Editing a nanobody against the ribosome assembly protein YhbY

The surface that this nanobody covered on YhbY, an RNA-binding protein from Bacillota, consisted mainly of two helical stretches, their neighbouring loops and the N-terminus. It mixed acidic side chains with patches of nonpolar ones. Every structure and every effect on binding described here was computed by a predictive model, and none was measured.

Target sequence: MYESKLRSKQRATLRGVAMKLDPILHIGKGGVIDTVIKQADDVLTARELIKVKVLENCEYDSREVANILSDTLQCEVIQVIGSRIVLYRRNPEKGQYDDYL

Starting nanobody: EVQLVESGGGLVQPGRSLTLSCAASGFTSSFKLMGWYRQAPGKQRELVALILDSYKRYADSVKGRFTISRDNAKNSIYLQMNSLRPEDTALYYCAKYELKRSGGKLRFYEYWGQGTQVTVSS

Backbone model:
Amino acid sequence: MYESKLRSKQRATLRGVAMKLDPILHIGKGGVIDTVIKQADDVLTARELIKVKVLENCEYDSREVANILSDTLQCEVIQVIGSRIVLYRRNPEKGQYDDYL
Amino acid sequence: EVQLVESGGGLVQPGRSLTLSCAASGFTSSFKLMGWYRQAPGKQRELVALILDSYKRYADSVKGRFTISRDNAKNSIYLQMNSLRPEDTALYYCAKYELKRSGGKLRFYEYWGQGTQVTVSS
């Protein structure tokens, strides 16, 4: 379980920034396994705002993948559209998007 | 019927240790995400530790002091709590996640135990 810490305006701003991001991580037939989680954790720490693509061979809906990722990684789900998920987690040592929020 | 049974809570002095246990039964999914959450009076429930197969994640406030582990043969997880502080006082909940097929797609479900109280006080 993860409880969101962002207001609607903050989420809308991050959605706008994320429009131009390319997916950095793909989730396929294996679903959400240890290696996928570790990769997602690392890129969230490094970049704070990322886009994930759920491939057609994945057994989970994109919303379910987003829920699993949010609960496991304790991150915000900014957007789920089609096969794409936008995730956000602030890194206190970076705060790369603090000026946008 | 699915069931999560927590045990091992109690009253302890600061600096001491406790081990919490959570036994899961009745679950049919092979999905292995489980964890510990806690809720102190007047506060929101917060993550303490999560385990997915071998991947582990801890709240910053407990890193280095708490360790989550799993015994697959007993369908159980444990929380070793060392160097306990008064701010660790809370009701500790076991959580388990299950994937069930609904309408041809897998759906993610969350289940909770009733909690075990940990009180750290001089």
């Amino acid at each position: 379980m993860y409880e969101s810490k962002l207001r609607s305006k903050q989420r809308a701003t991050l959605r706008g920034v994320a429009m131009k991001l390319d997916p950095i991580l793909h989730i396929g037939k294996g679903g959400v396994i240890d290696t996928v989680i570790k990769q997602a954790d690392d890129v969230l720490t490094a970049r704070e705002l990322i886009k994930v693509k759920v491939l057609e061979n994945c057994e989970y809906d994109s919303r379910e993948v987003a829920n699993i990722l949010s609960d496991t990684l304790q991150c915000e789900v900014i957007q789920v559209i089609g096969s794409r998920i936008v995730l956000y987690r602030r890194n206190p040592e970076k705060g790369q998007y603090d000026d946008y929020l | 019927e699915v069931q999560l049974v927590e045990s091992g809570g109690g009253l302890v002095q600061p600096g001491r240790s406790l081990t919490l246990s959570c036994a899961a039964s009745g679950f049919t999914s092979s999905f292995k995400l489980m964890g510990w959450y806690r809720q102190a009076p007047g506060k929101q429930r917060e993550l303490v530790a999560l385990i997915l197969d071998s991947y582990k994640r801890y709240a910053d406030s407990v890193k280095g002091r708490f360790t989550i582990s799993r015994d697959n043969a007993k369908n159980s997880i444990y929380l070793q709590m060392n160097s306990l502080r008064p701010e660790d006082t809370a009701l500790y909940y076991c959580a388990k996640y299950e994937l069930k097929r609904s309408g041809g797609k897998l759906r993610f479900y969350e289940y909770w135990g009733q909690g075990t109280q940990v009180t750290v006080s001089s």

Residues are numbered sequentially along each chain, without an antibody scheme. Edits were always to the binder, and each variant was compared with the parent sequence, the best design up to that point.

The first edit was Ser30 to Arg in CDR1, where the serine had no consistent contact with the target. The predicted effect was negative. The arginine found no partner either, so the contacts did not explain the loss.

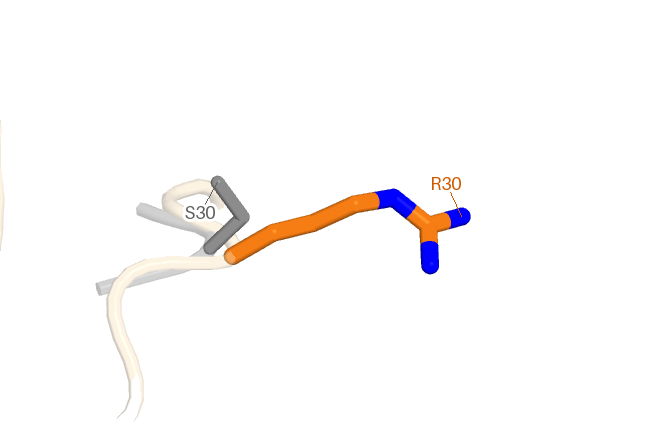
Ser30 to Arg, with the old side chain gray and the new one orange; target residues, blue in other close-ups, are too distant to appear. Here and below, any dashes link polar atoms that lie close in one sampled model; some don't hold up in repeat predictions, and the text doesn't count them.

Next came Arg57 to Lys with Leu106 to Val. In CDR2, Arg57 had formed a salt bridge with target Asp41 and touched Leu73, while Leu106 in CDR3 had rested against target Glu59 and Tyr60. The pair was predicted to destabilize the complex greatly. No reliable binding arrangement emerged, and either shorter side chain might have fallen short of its partners.

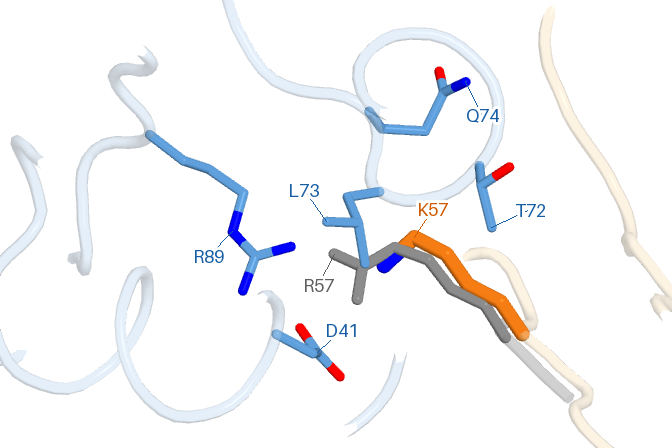
Arg57 to Lys, with target Asp41, Leu73 and Arg89.

Leu33 to Asn was combined with Ser54 to His. The leucine had only grazed target Thr72, and the serine had hydrogen-bonded to target Asp34 through both backbone and side chain. Affinity was expected to fall sharply. The model could not place the binder with confidence, leaving the cause unresolved.

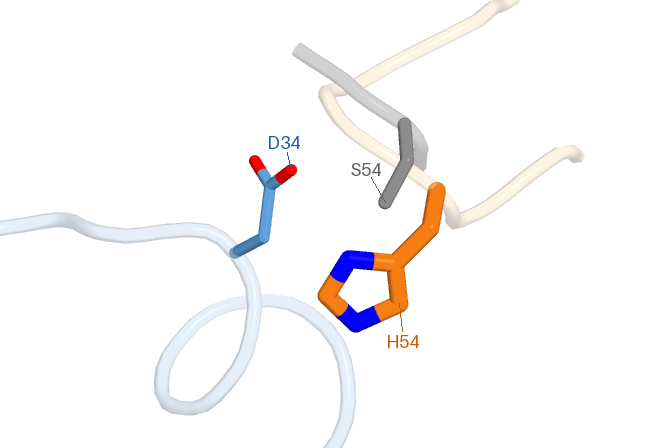
Ser54 to His, beside target Asp34.

In CDR3, Arg101 to Tyr and Lys105 to Ala replaced a salt-bridge partner of target Glu59 and a residue lying against target Asp61. The predicted effect was strongly negative, and the binder's position became uncertain. Removing two positive charges beside an acidic loop may have been costly.

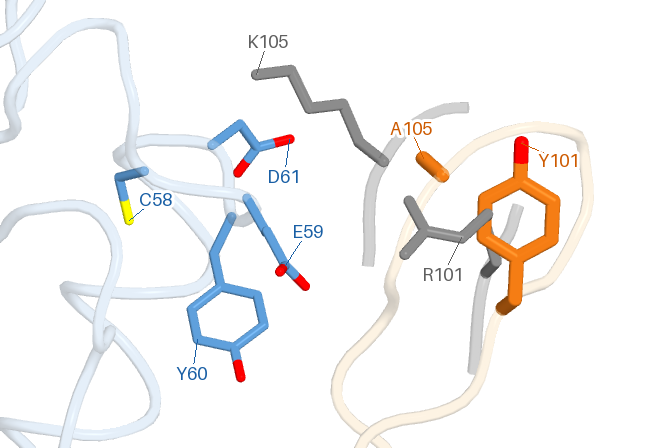
Arg101 to Tyr and Lys105 to Ala, with target Glu59, Tyr60 and Asp61.

Another variant paired Leu106 to Arg, at target Glu59 and Tyr60, with Glu110 to Asp, near the like charge of target Asp71. It was expected to reduce affinity substantially. Arg106 hydrogen-bonded to the backbone of Glu59 and Asp110 touched target Met1, but the binder's Arg101 lost its salt bridge, and hydrogen bonds to target Met1 and Glu3 disappeared. Those losses may have outweighed the gains.

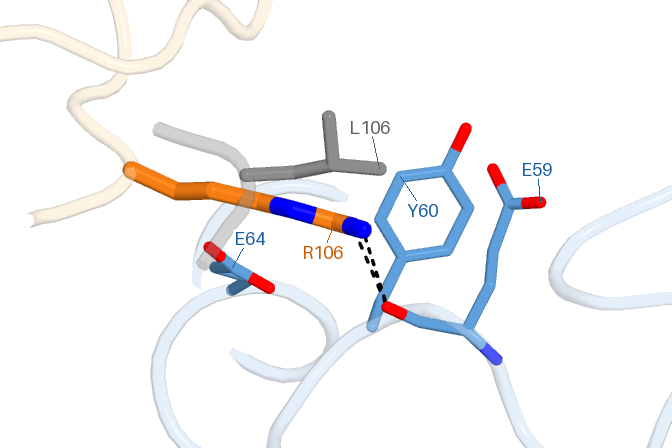
Leu106 to Arg, with the old binder laid onto the new pose, near target Glu59, Tyr60 and Glu64.

Asp53 to Asn, made alone, changed a CDR2 acid that sat close to another acid, target Asp34. The model predicted a large destabilization. Asn53 gained a hydrogen bond to Asp34, but the binder's Tyr55 lost its backbone bond to that residue, and its Gln44 lost a bond to target Glu3. Relieving an apparent repulsion seemed to disturb other contacts.

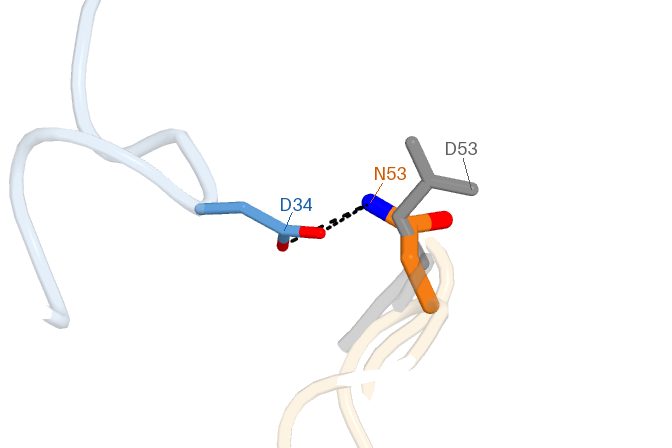
Asp53 to Asn, beside target Asp34.

Asp53 to Tyr, again beside target Asp34, was tried with Leu106 to Asp, at target Glu59 and Tyr60. The predicted effect was strongly negative, with no trustworthy pose to inspect. An aspartate facing that acidic stretch could have been repelled, although its part was not isolated.

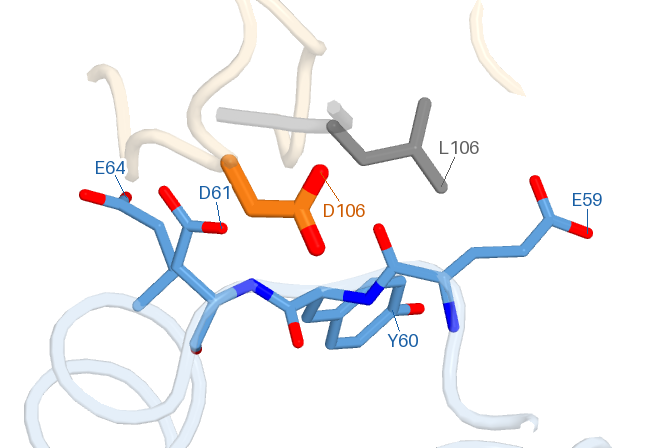
Leu106 to Asp, laid onto the earlier design's pose, with target Glu59, Tyr60, Asp61 and Glu64.

Lys105 to Asn accompanied Phe108 to Val. The lysine had touched target Asp61, while the phenylalanine had lain across target Asn67 and Ile68, its backbone bonded to Glu64. These edits were expected to reduce affinity greatly. The binding geometry was uncertain, but valine may have been too small to cover the helix as the ring had.

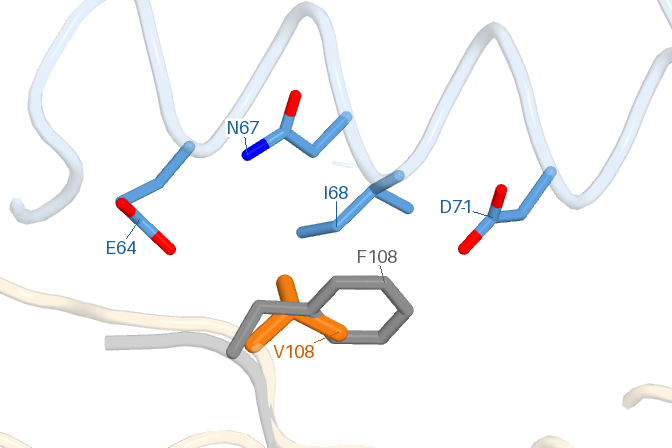
Phe108 to Val, laid onto the earlier design's pose, with target Glu64, Asn67 and Ile68.

Asp53 to Glu came with Tyr97 to Lys. The aspartate had neighboured target Asp34, and the CDR3 tyrosine had hydrogen-bonded to the backbone of target Met1. This variant was predicted to stabilize the complex and became the parent sequence. Lys97 formed a salt bridge with target Asp71 and a hydrogen bond with Asn67, while Glu53 leaned on Asp34. The binder's Phe31 and Leu33 also settled against the helix bearing Asp71, although polar contacts to target Met1, Glu3 and Glu59 were lost. The new charge pair was a plausible cause, but neither edit was tested alone.

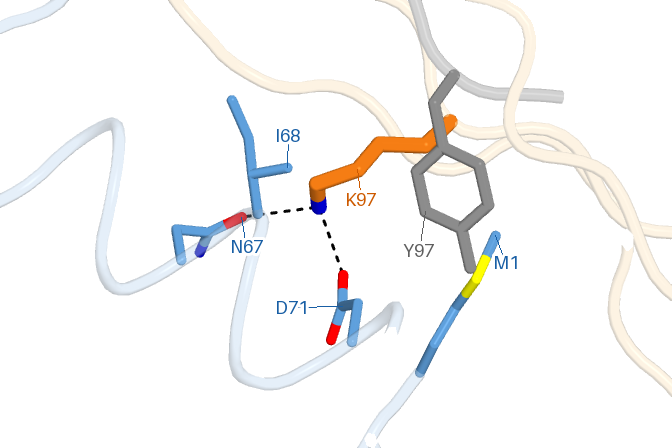
Tyr97 to Lys, with target Met1, Asn67, Ile68 and Asp71.

Leu33 to Ile and Leu50 to Phe altered two residues touching target Thr72, the first also reaching Asp71 and the second Gln74. The predicted effect was negative. Phe50 met Asp71 and Thr72, but Ile33 made only glancing contact, and the binder's Lys97 lost its bond to target Asn67. Leucine's shape perhaps fitted this patch better.

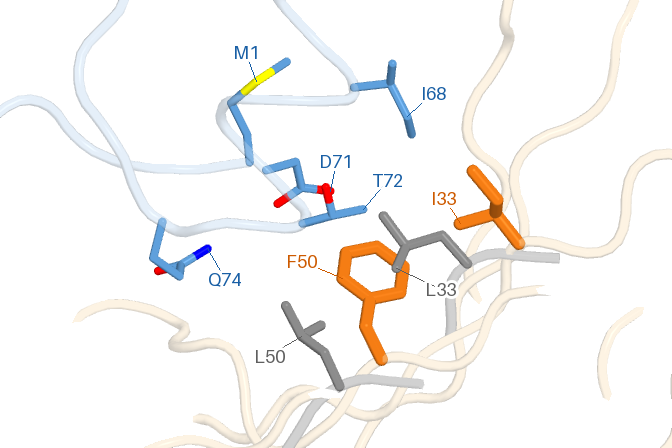
Leu33 to Ile and Leu50 to Phe, with target Ile68, Asp71, Thr72 and Gln74.

Glu53 to Asp, next to target Asp34, was paired with Tyr55 to Trp. The tyrosine had touched target Ile37 and Thr72 and hydrogen-bonded to Asp41. Together the edits were expected to reduce affinity. Trp55 retained nonpolar contacts but lacked the bond to Asp41, suggesting a role for the tyrosine hydroxyl.

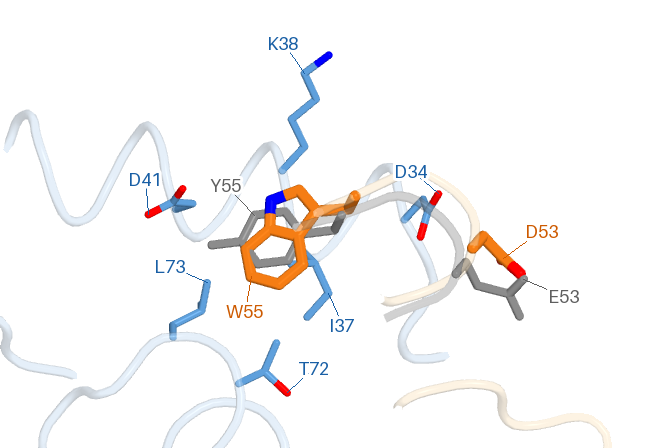
Glu53 to Asp and Tyr55 to Trp, with target Asp34, Ile37, Asp41 and Thr72.

Also in CDR2, Leu52 to Tyr was paired with Ser54 to Lys. The leucine had contacted target Ile37 and Thr72, and the serine had bonded to target Asp34. The predicted effect was positive, and both edits entered the parent sequence. Tyr52 kept the leucine's contacts, extended to target Val32 and Ile33, and hydrogen-bonded to the Val32 backbone. Lys54 kept only the backbone bond to Asp34, while Glu53 gained a bond to that residue's backbone and Tyr55 lost its own backbone bond. The tyrosine's reach may have helped, as may the lysine's charge near an acid.

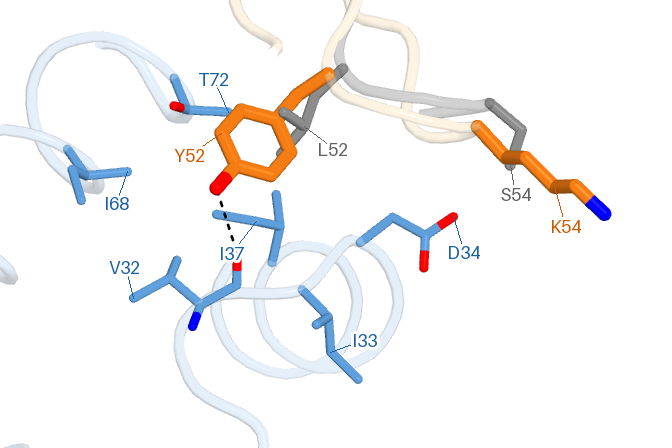
Leu52 to Tyr and Ser54 to Lys, with target Val32, Ile33, Asp34 and Ile37.

Glu53 to Asp and Lys97 to Tyr restored two starting residues. The glutamate had bonded to the backbone of target Asp34, and the lysine to target Asn67 and Asp71. The reversal was predicted to destabilize the complex severely. No dependable pose remained, suggesting that at least one of the two residues still mattered in the new parent sequence.

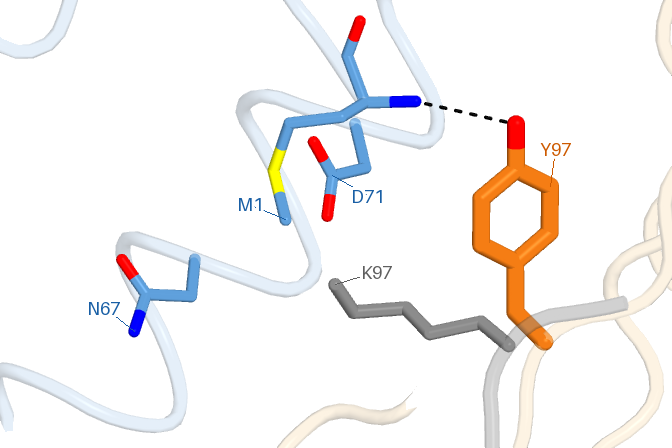
Lys97 to Tyr, with target Met1, Asn67 and Asp71.

Leu33 to His and Leu50 to Thr replaced one leucine touching target Met1 and Asp71 and another touching Thr72 and Gln74. A large drop in affinity was expected. The model settled on no clear arrangement, possibly because polar side chains could not replace the leucines' packing.

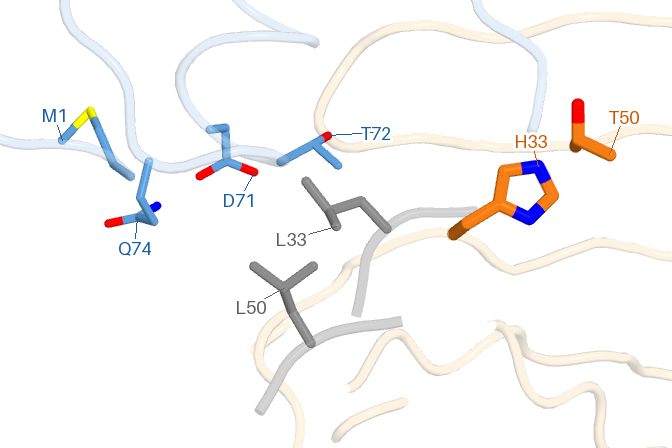
Leu33 to His and Leu50 to Thr, with target Met1, Asp71, Thr72 and Gln74.

Glu53 to Tyr, at target Asp34, was combined with Leu106 to His, where the leucine now lay against target Tyr60 and Glu64. Predicted affinity was essentially unchanged, and the parent sequence stayed. His106 added hydrogen bonds to Glu64, whereas Tyr53 lacked the bond to the Asp34 backbone, so a gain and a loss may have cancelled.

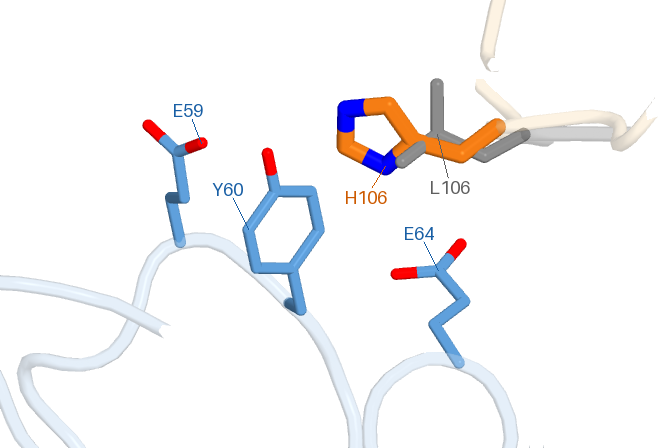
Leu106 to His, with target Glu59, Tyr60 and Glu64.

Glu53 to Trp came with Lys96 to Val. The glutamate had bonded to the backbone of target Asp34, and the lysine had only brushed target Met1. The pair was predicted to destabilize the complex. Trp53 touched target Ile33 and Asp34 without that bond, and Val96 remained marginal. The missing bond may have contributed, though an effect of Val96 could not be excluded.

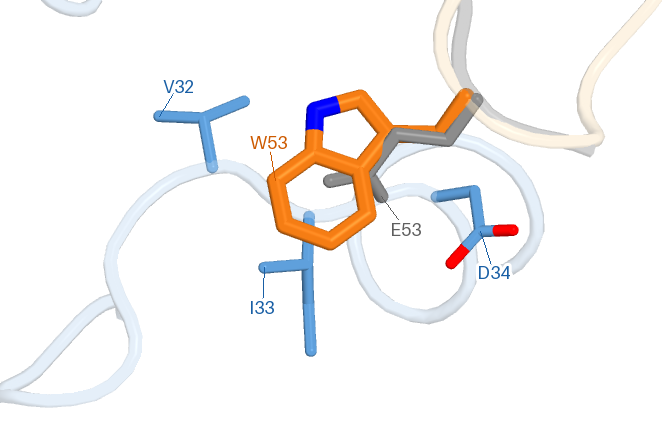
Glu53 to Trp, with target Val32, Ile33 and Asp34.

Leu106 to Asn, made alone, replaced the residue resting on target Tyr60 and Glu64. It was expected to enhance affinity and was kept. Asn106 gave up Tyr60 but hydrogen-bonded to Glu64. A compact, neutral hydrogen-bond donor probably suited this carboxylate, consistent with the bonds that histidine had made there.

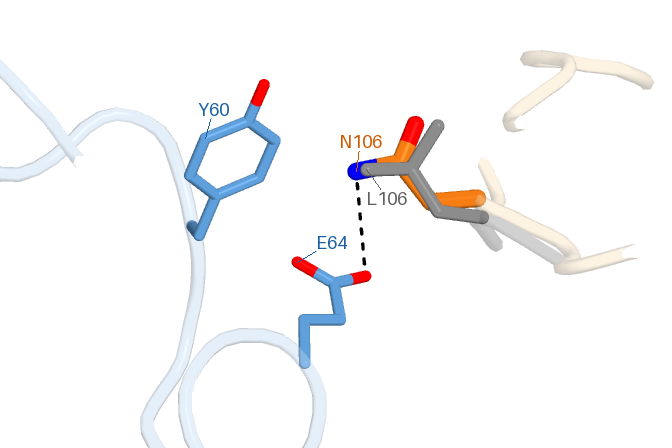
Leu106 to Asn, with target Tyr60 and Glu64.

That variant was the best overall, carrying Leu52 to Tyr, Asp53 to Glu, Ser54 to Lys, Tyr97 to Lys and Leu106 to Asn. Its interface was modelled with confidence, and the predicted effect relative to the start was strongly positive.

Final nanobody: EVQLVESGGGLVQPGRSLTLSCAASGFTSSFKLMGWYRQAPGKQRELVALIYEKYKRYADSVKGRFTISRDNAKNSIYLQMNSLRPEDTALYYCAKKELKRSGGKNRFYEYWGQGTQVTVSS

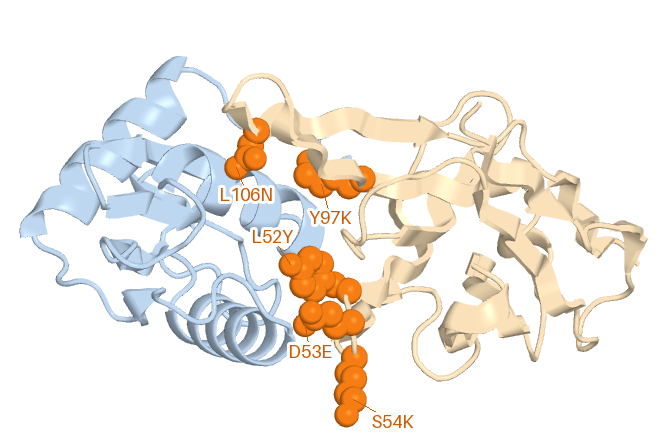
The final complex, with the target pale blue, the binder pale orange and side chains that differ from the start as orange spheres.

The predictions favored a binder that met the target's acids with positive charges or hydrogen-bond donors while covering the nonpolar patches between them. In CDR2, that meant Tyr52 reaching target Val32 and Ile37, Glu53 and Lys54 at target Asp34, and Tyr55 and Arg57 engaging target Asp41. In CDR3, it meant Lys97 at target Asn67 and Asp71, a small neutral donor at 106 for target Glu64, and the Phe108 ring over target Ile68. Of the retained edits, only Asn106 was tested alone.

The predictions disfavored variants that replaced the binder's leucines at 33 and 50, shortened Arg57 or Phe108, or stripped positive charge from CDR3, although that evidence came from paired edits. They also cautioned against neutralizing a like-charge pair on sight, since the best design still held an acid at 53 beside target Asp34.